# Editing a minibinder against a PPOX class F420-dependent enzyme

The target is a PPOX class F420-dependent enzyme from Anaerolineae.

Target sequence: MAKIPNSHRGLLEGPVFVTLVTTMPDGQPQASPVWALLDGDDIIINTAVGRQKDKNLQNNPKTTLVAINPDNPYSYLEVRGEVADRIEDDEQTIDQMAKLYTGNDKYYGTVTPEDQREVRVTYRIRPKKVIAN

Starting binder: QESPREVMERYLERFRFMAPGQLPPELYERYRDELRRAVERGDEAEFALVLAQAARQAKNPAAFFPPDSDDPFFVRFLARFLQ

Folding the sequences together gives this model.
Amino acid sequence: MAKIPNSHRGLLEGPVFVTLVTTMPDGQPQASPVWALLDGDDIIINTAVGRQKDKNLQNNPKTTLVAINPDNPYSYLEVRGEVADRIEDDEQTIDQMAKLYTGNDKYYGTVTPEDQREVRVTYRIRPKKVIAN
Amino acid sequence: QESPREVMERYLERFRFMAPGQLPPELYERYRDELRRAVERGDEAEFALVLAQAARQAKNPAAFFPPDSDDPFFVRFLARFLQ
Repeated sequence: MAKIPNSHRGLLEGPVFVTLVTTMPDGQPQASPVWALLDGDDIIINTAVGRQKDKNLQNNPKTTLVAINPDNPYSYLEVRGEVADRIEDDEQTIDQMAKLYTGNDKYYGTVTPEDQREVRVTYRIRPKKVIAN
Repeated sequence: QESPREVMERYLERFRFMAPGQLPPELYERYRDELRRAVERGDEAEFALVLAQAARQAKNPAAFFPPDSDDPFFVRFLARFLQ
């Protein structure tokens, strides 16, 4: 089990966007920005059911995350990890992320209109290899 | 599959909803009108630029960015904001 060094944990505690890299069915890497938070040594991301990243992670649980310090681009974190859990229909996590990233206690109804609500899914990603610079 | 106009309209709806809490009223109205005009022209590049300018003026710029979008507009919008 790999640990994220204390010096770099802040890059996964908002408001820094994290690049999530997943694998398409044909093997092509797909990269997209996400919000993230830490739960112990695990990285938590949240998305909507049916997004390409959701489909990709269900098909291939291996993933890589990259977080670059916006104030010092030579300081960055690369995490090679694997999905440890998928929790469908979870709005508690996106609300926690909204608090960290925007200051709002709720995601729907403060950050995003209620009529744009989607089913939220949470992924727990367990680090296997951590590279910190 | 969303057309470019549909993407812009979705982001404009989000802007109208959350941006009044993020921007002074005069700036909100100016950016709203500029964004609306970009939609009418079908100018996605102008729309992304104006939206990024608005986000830089916000109390909490992250409110402007959907947390998990994988559409091509989002990447262009984020890139403009970081420049």

All structures and binding changes here are computed predictions, not measurements.

## 1. M18Y and D70L

True or false: relative to the starting binder, our first template, M18Y with D70L would favor predicted binding.

False; the pair is predicted to disfavor it, so the template stays. Binder M18, in the first helix, rests against target V111, and D70, in a loop, hydrogen-bonds to the backbone of target Q52. Tyrosine adds a rigid ring, and leucine cannot make that side-chain bond. The candidate has no reliable docked position, and neither edit can be blamed alone.

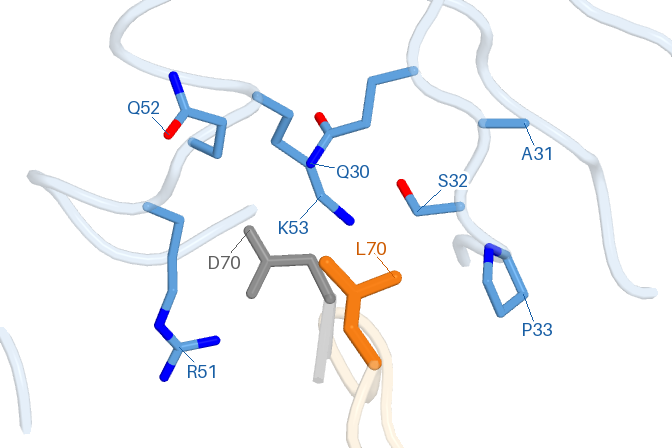
D70L near target P33, R51, Q52 and K53, with the old side chain gray, the new one orange and target residues blue. The close-ups each come from a single predicted structure, whose polar contacts are dashed; the text goes by what most predictions agree on, which may be fewer bonds.

## 2. V75F

Would V75F hurt the binder's modelled grip on the target?

No, predicted binding holds about steady, and the template is unchanged. Neither valine nor phenylalanine at this fourth-helix position makes lasting contact with the target. Binder P67 loses its backbone bond to target W35 and its contact with I94, apparently at little cost.

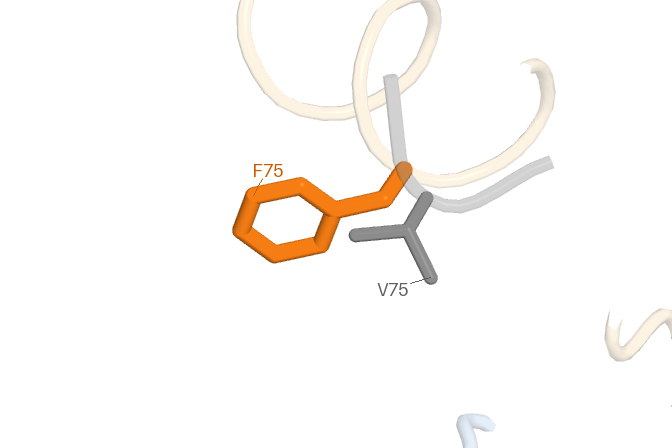
V75F, with no target residue close enough to draw.

## 3. R10S and D68Q

I'm worried R10S with D68Q might wreck predicted binding. Should I be?

Yes, binding is predicted to worsen, and both edits are dropped. Binder R10, in the first helix, only grazes target Q116. The loop residue D68 does much more, hydrogen-bonding to target T47 and the A48 backbone and forming salt bridges with R51 and R120. The candidate has no dependable placement. Losing that negative charge is a plausible cause, though this pair does not isolate it.

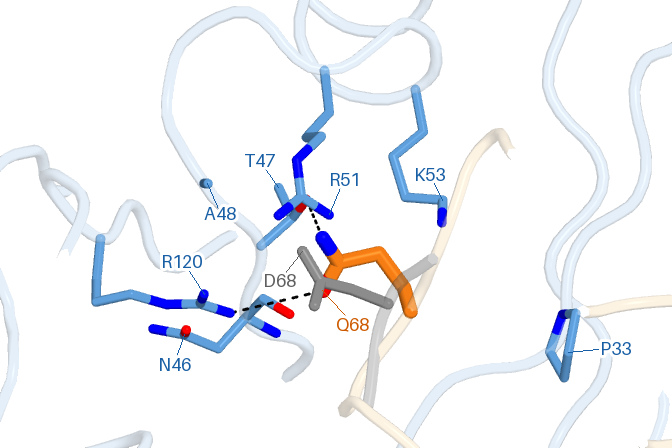
D68Q near target T47, A48, R51, K53 and R120.

## 4. F17V and P67G

True or false: F17V with P67G would improve on the template's predicted binding.

True, and this candidate becomes the template. In the binder's first helix, F17 spreads over the target loop from G109 to P113, while the smaller valine touches just T110 and P113. In the binder's loop, glycine gives up proline's packing against target W35, I94 and Y107, but keeps the backbone bond with W35 and adds one to Y107.

Binder R14 gains a hydrogen bond to the target V111 backbone, and D68 gains a salt bridge with target K53, although binder E13 and D68 lose some hydrogen bonds. Less bulk may let the binder settle more closely, but the credit belongs to the pair.

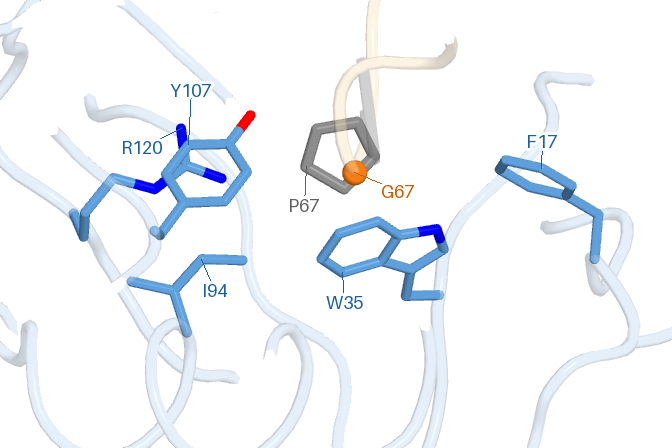
P67G near target W35, I94, Y107 and R120.

## 5. R36E

Would R36E weaken the binder's predicted hold?

No, binding should stay about the same, and the edit is not kept. Binder position 36, in the second helix, has no steady target contact with either charge, which probably explains the tolerance. Elsewhere, binder R14 gains contact with target V111 and binder L78 loses contact with target P33.

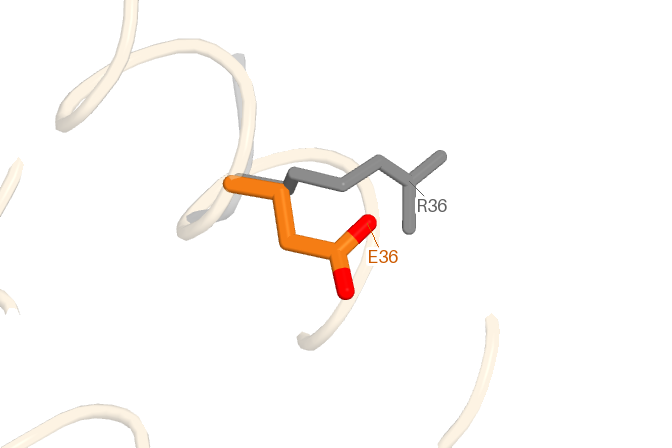
R36E, with no target residue near enough to show.

## 6. E13Y

Should I worry that E13Y might spoil modelled binding?

Yes, the prediction is worse, so the template stands. Binder E13 lies against target P113 from the first helix. Tyrosine often stacks well on proline, but this candidate finds no convincing docked arrangement. The ring may be too bulky here, though the contacts cannot establish that.

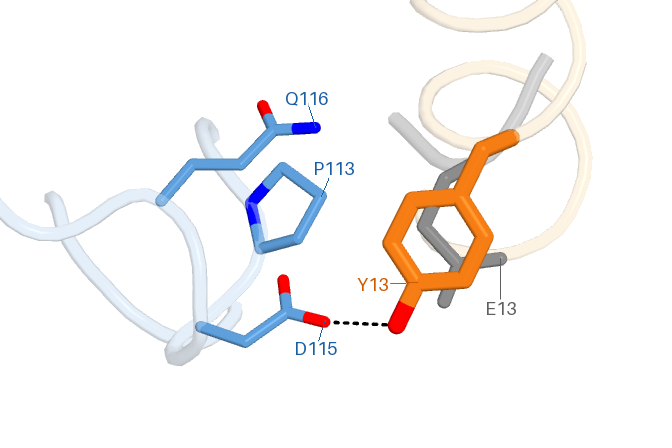
E13Y near target P113, D115 and Q116.

## 7. N60H

True or false: relative to the template, N60H would favor predicted binding.

True, and H60 is carried forward. In the binder's loop, N60 touches target T102 and hydrogen-bonds to its backbone. Histidine keeps the packing without the bond, and binder D70 stops packing against target Q52. A compact polar ring may suit this helix end, but the contacts do not explain the gain.

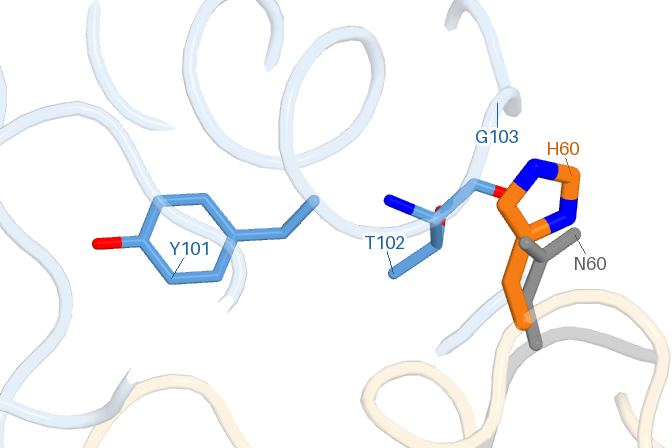
N60H near target Y101, T102 and G103.

## 8. V17I and D68S

Would V17I with D68S hurt the modelled grip?

Yes, it is predicted to weaken binding greatly, and neither edit is kept. Isoleucine at binder position 17 touches target T110 and P113, just as valine does. Serine at 68 retains the hydrogen bonds to target T47 and R51 but loses aspartate's salt bridges with R51, K53 and R120. The missing charge is the likelier cause, although isoleucine may contribute.

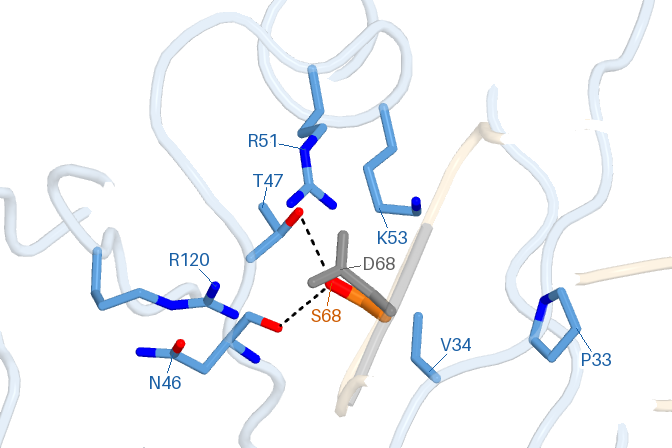
D68S near target V34, T47, R51, K53 and R120.

## 9. G67D

I'm worried G67D might damage predicted binding. Should I be?

Yes, binding is expected to worsen, so glycine stays. Binder G67 makes backbone hydrogen bonds with target W35 and Y107. Aspartate loses them and only brushes the area around target R51, K53 and R120. Binder P66 picks up contact with target W35 and Y107, but binder D68 loses its salt bridge to target R120. The added side chain seems to displace the loop, despite the attractive positive charges nearby.

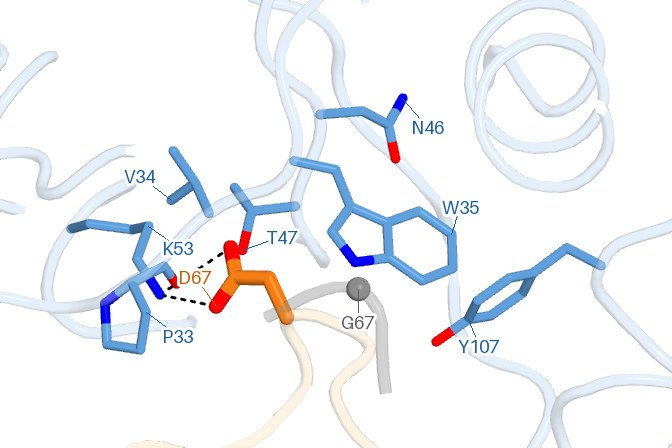
G67D near target W35, T47, K53 and Y107.

## 10. A63F

True or false: A63F would strengthen the template's predicted binding.

False; it is predicted to disfavor binding heavily and is discarded. The methyl group of binder A63, in the loop, sits against target T102. With phenylalanine the binder cannot be placed reliably, which suggests there is too little room for a large ring.

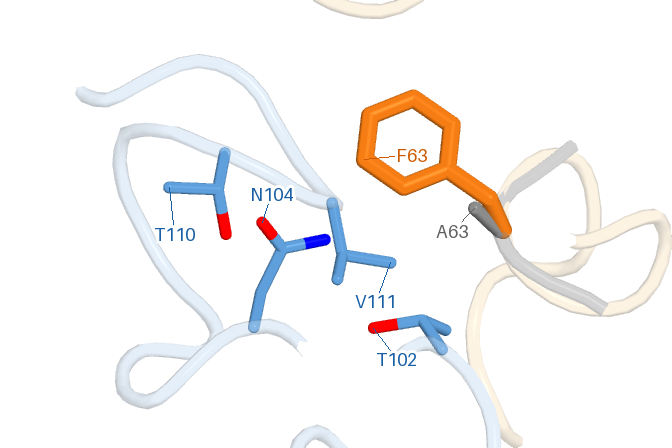
A63F near target T102, N104, T110 and V111.

## 11. R16E and V17A

Would R16E with V17A loosen the binder's predicted hold?

Yes, modelled binding weakens, and the template is retained. Binder position 16, in the first helix, has no lasting target contact before or after. Alanine at 17 gives up valine's packing against target T110 and P113, merely skimming P113, while binder E13 regains a hydrogen bond to target Q116. Alanine may be too small, but an indirect effect of the charge reversal is also possible.

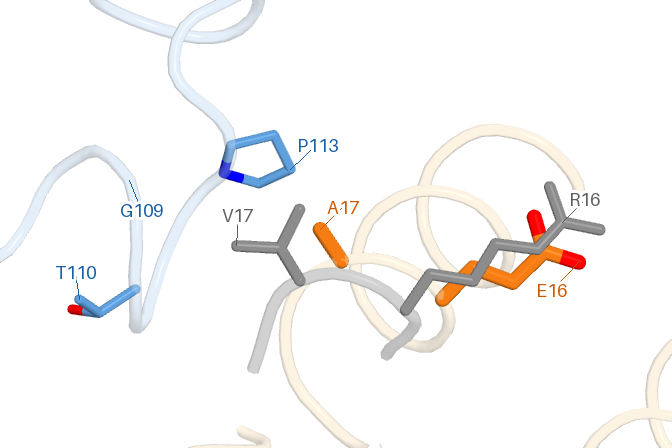
V17A and R16E, with target G109, T110 and P113.

## 12. G67N

Is there reason to fear that G67N might harm predicted binding?

Yes, it is predicted to bind worse and is not adopted. Asparagine keeps glycine's backbone bonds with target W35 and Y107, packs against W35, I94 and Y107, and hydrogen-bonds to R120. Binder D68 loses contact with target V34, but overall the contacts look richer and do not explain the decline. The loop may prefer a shape that glycine adopts most easily.

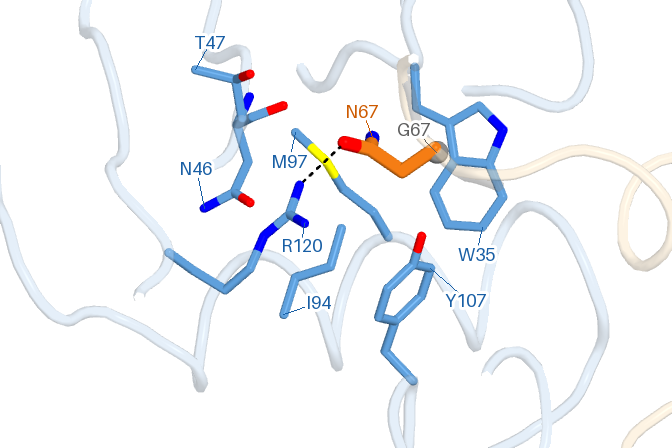
G67N near target W35, I94, Y107 and R120.

## 13. S69T

True or false: relative to the template, S69T would favor modelled binding.

False; the prediction worsens, and serine stays. Binder S69, in the loop, lightly touches target S32, P33, R51 and K53. Threonine gains a hydrogen bond from its backbone to K53, and binder D70 packs against target Q52 again. These gains leave the result unexplained, though a larger side chain might strain the loop.

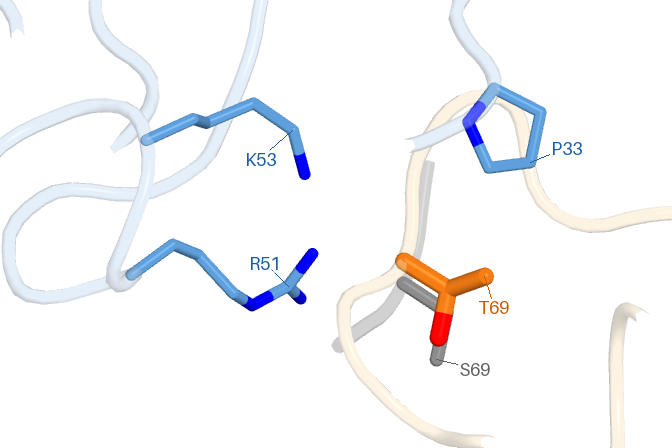
S69T near target P33, R51 and K53.

## 14. S69N

Would S69N hurt the binder's computed grip?

Yes, predicted binding weakens, so the template is unchanged. Like serine, asparagine only grazes target P33, R51 and K53. Meanwhile binder D70 loses its packing on target R51, and binder F74 loses contact with target F17. Together with threonine, this suggests that extra bulk at 69 is unwelcome.

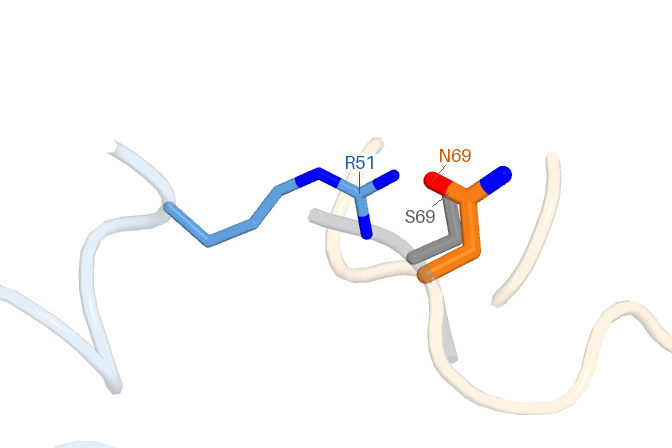
S69N near target R51.

## 15. H60F

I'm worried H60F might wreck modelled binding. Should I be?

Yes, binding is predicted to be far worse, so histidine stays. Binder H60 lies against target T102, whereas the phenylalanine candidate has no trustworthy docked position. A ring alone is evidently not enough. Asparagine and histidine both allow docking, so polarity or their smaller size may matter here.

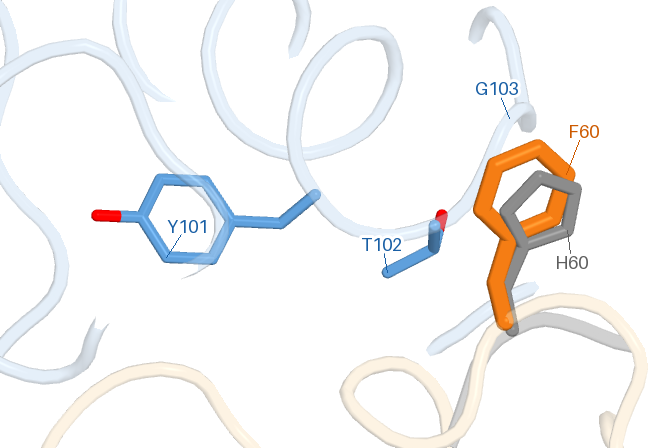
H60F near target Y101, T102 and G103.

## 16. D68Q

True or false: D68Q on its own would improve predicted binding.

False; it is predicted to weaken binding sharply and is dropped. Binder D68 touches target V34, hydrogen-bonds to T47 and pairs its charge with R51, K53 and R120. Glutamine is longer and neutral, and no reliable complex emerges. This single edit, consistent with the serine candidate, suggests that the basic pocket needs a negative charge.

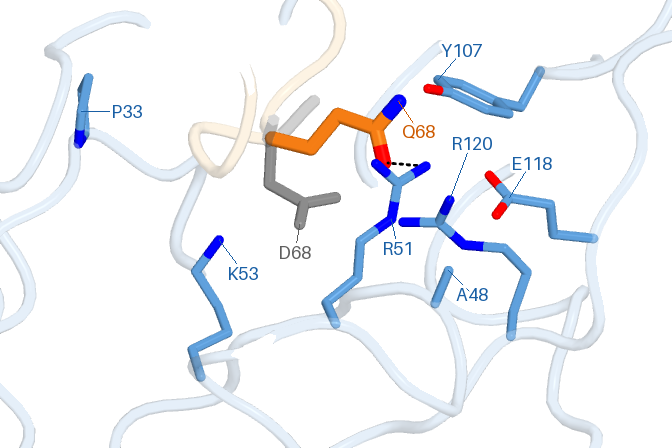
D68Q near target A48, R51, K53 and R120.

## 17. M18A

Would M18A hurt the predicted grip on the target?

No, it is predicted to improve it greatly, and this candidate becomes the template. Binder M18 presses against target V111, while alanine only skims T110 and V111. Binder R14 now packs against target T112, and binder D68 against target R51. Methionine may have been holding the helix slightly away, a reading that also fits the poorer candidate containing M18Y.

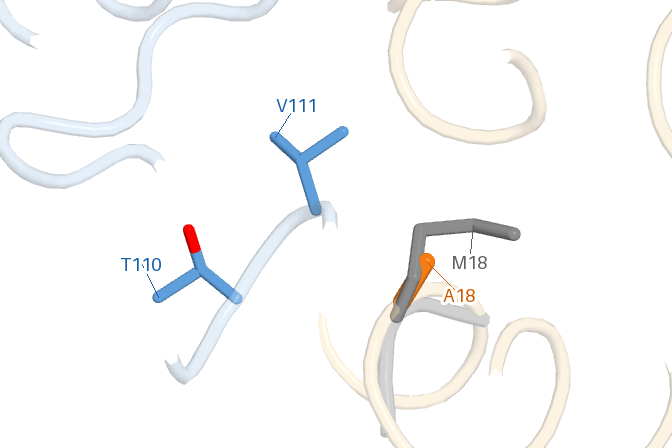
M18A near target T110 and V111.

## 18. R14I

Should I be worried about what R14I does to predicted binding?

Yes, binding is expected to be much worse, and arginine is kept. From the first helix, binder R14 hydrogen-bonds to target T112 and the V111 backbone and lies against T112 and P113. Isoleucine retains only the P113 contact, and binder D68 loses packing against target V34 and R51. Arginine's reach and hydrogen-bond donors probably help seat the whole binder.

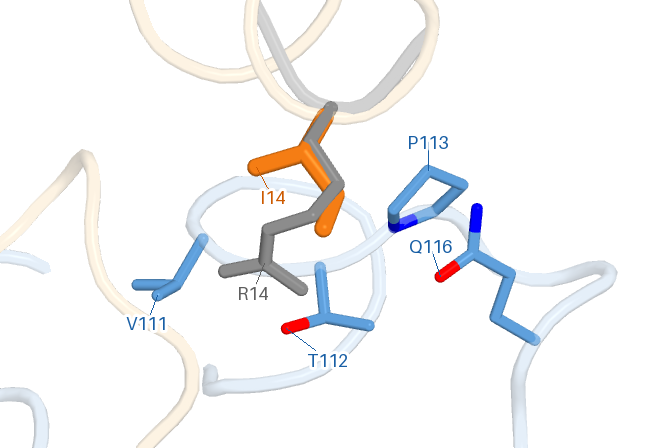
R14I near target V111, T112, P113 and Q116.

## What does this target want from a binder?

The best design carries F17V, M18A, N60H and P67G. It has a confidently modelled interface and is predicted to bind far better than the start.

Final binder: QESPREVMERYLERFRVAAPGQLPPELYERYRDELRRAVERGDEAEFALVLAQAARQAKHPAAFFPGDSDDPFFVRFLARFLQ

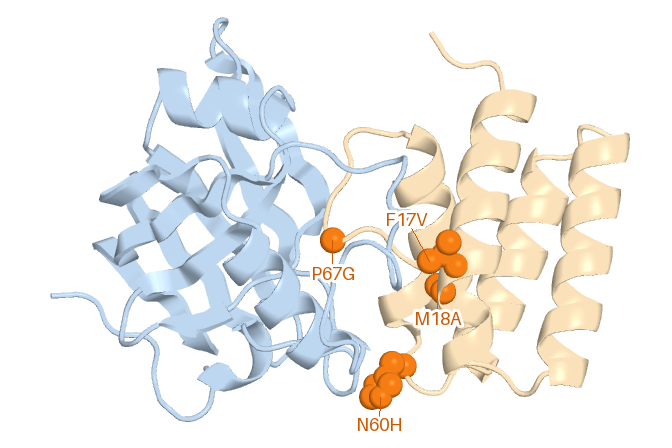
The whole final complex, with the target pale blue, the binder pale orange and side chains that differ from the start as orange spheres.

The predictions favor an aspartate at binder position 68, facing target R51, K53 and R120, with binder D70 also pairing with K53. Around it they favor small residues: glycine at 67, whose backbone bonds to target W35 and Y107, and serine at 69.

Along the target loop from G109 to P113, they favor arginine at binder position 14 for hydrogen bonding, glutamate over tyrosine at 13, and alanine at 18. Valine at 17 appears suitable, though that position was only edited in pairs. Against target T102, they favor histidine at binder position 60 and alanine at 63. Binder F65, F74 and L78 cover the hydrophobic patch formed by target F17 and P33, but were never varied.

The predictions argue against neutralizing binder D68, replacing R14 with isoleucine, enlarging 67 or 69, and placing large aromatic rings at 13, 60 or 63. Edits away from the interface, at 36 and 75, make little predicted difference. A close fit around the charged and hydrogen-bonding anchors appears to matter more than added contact.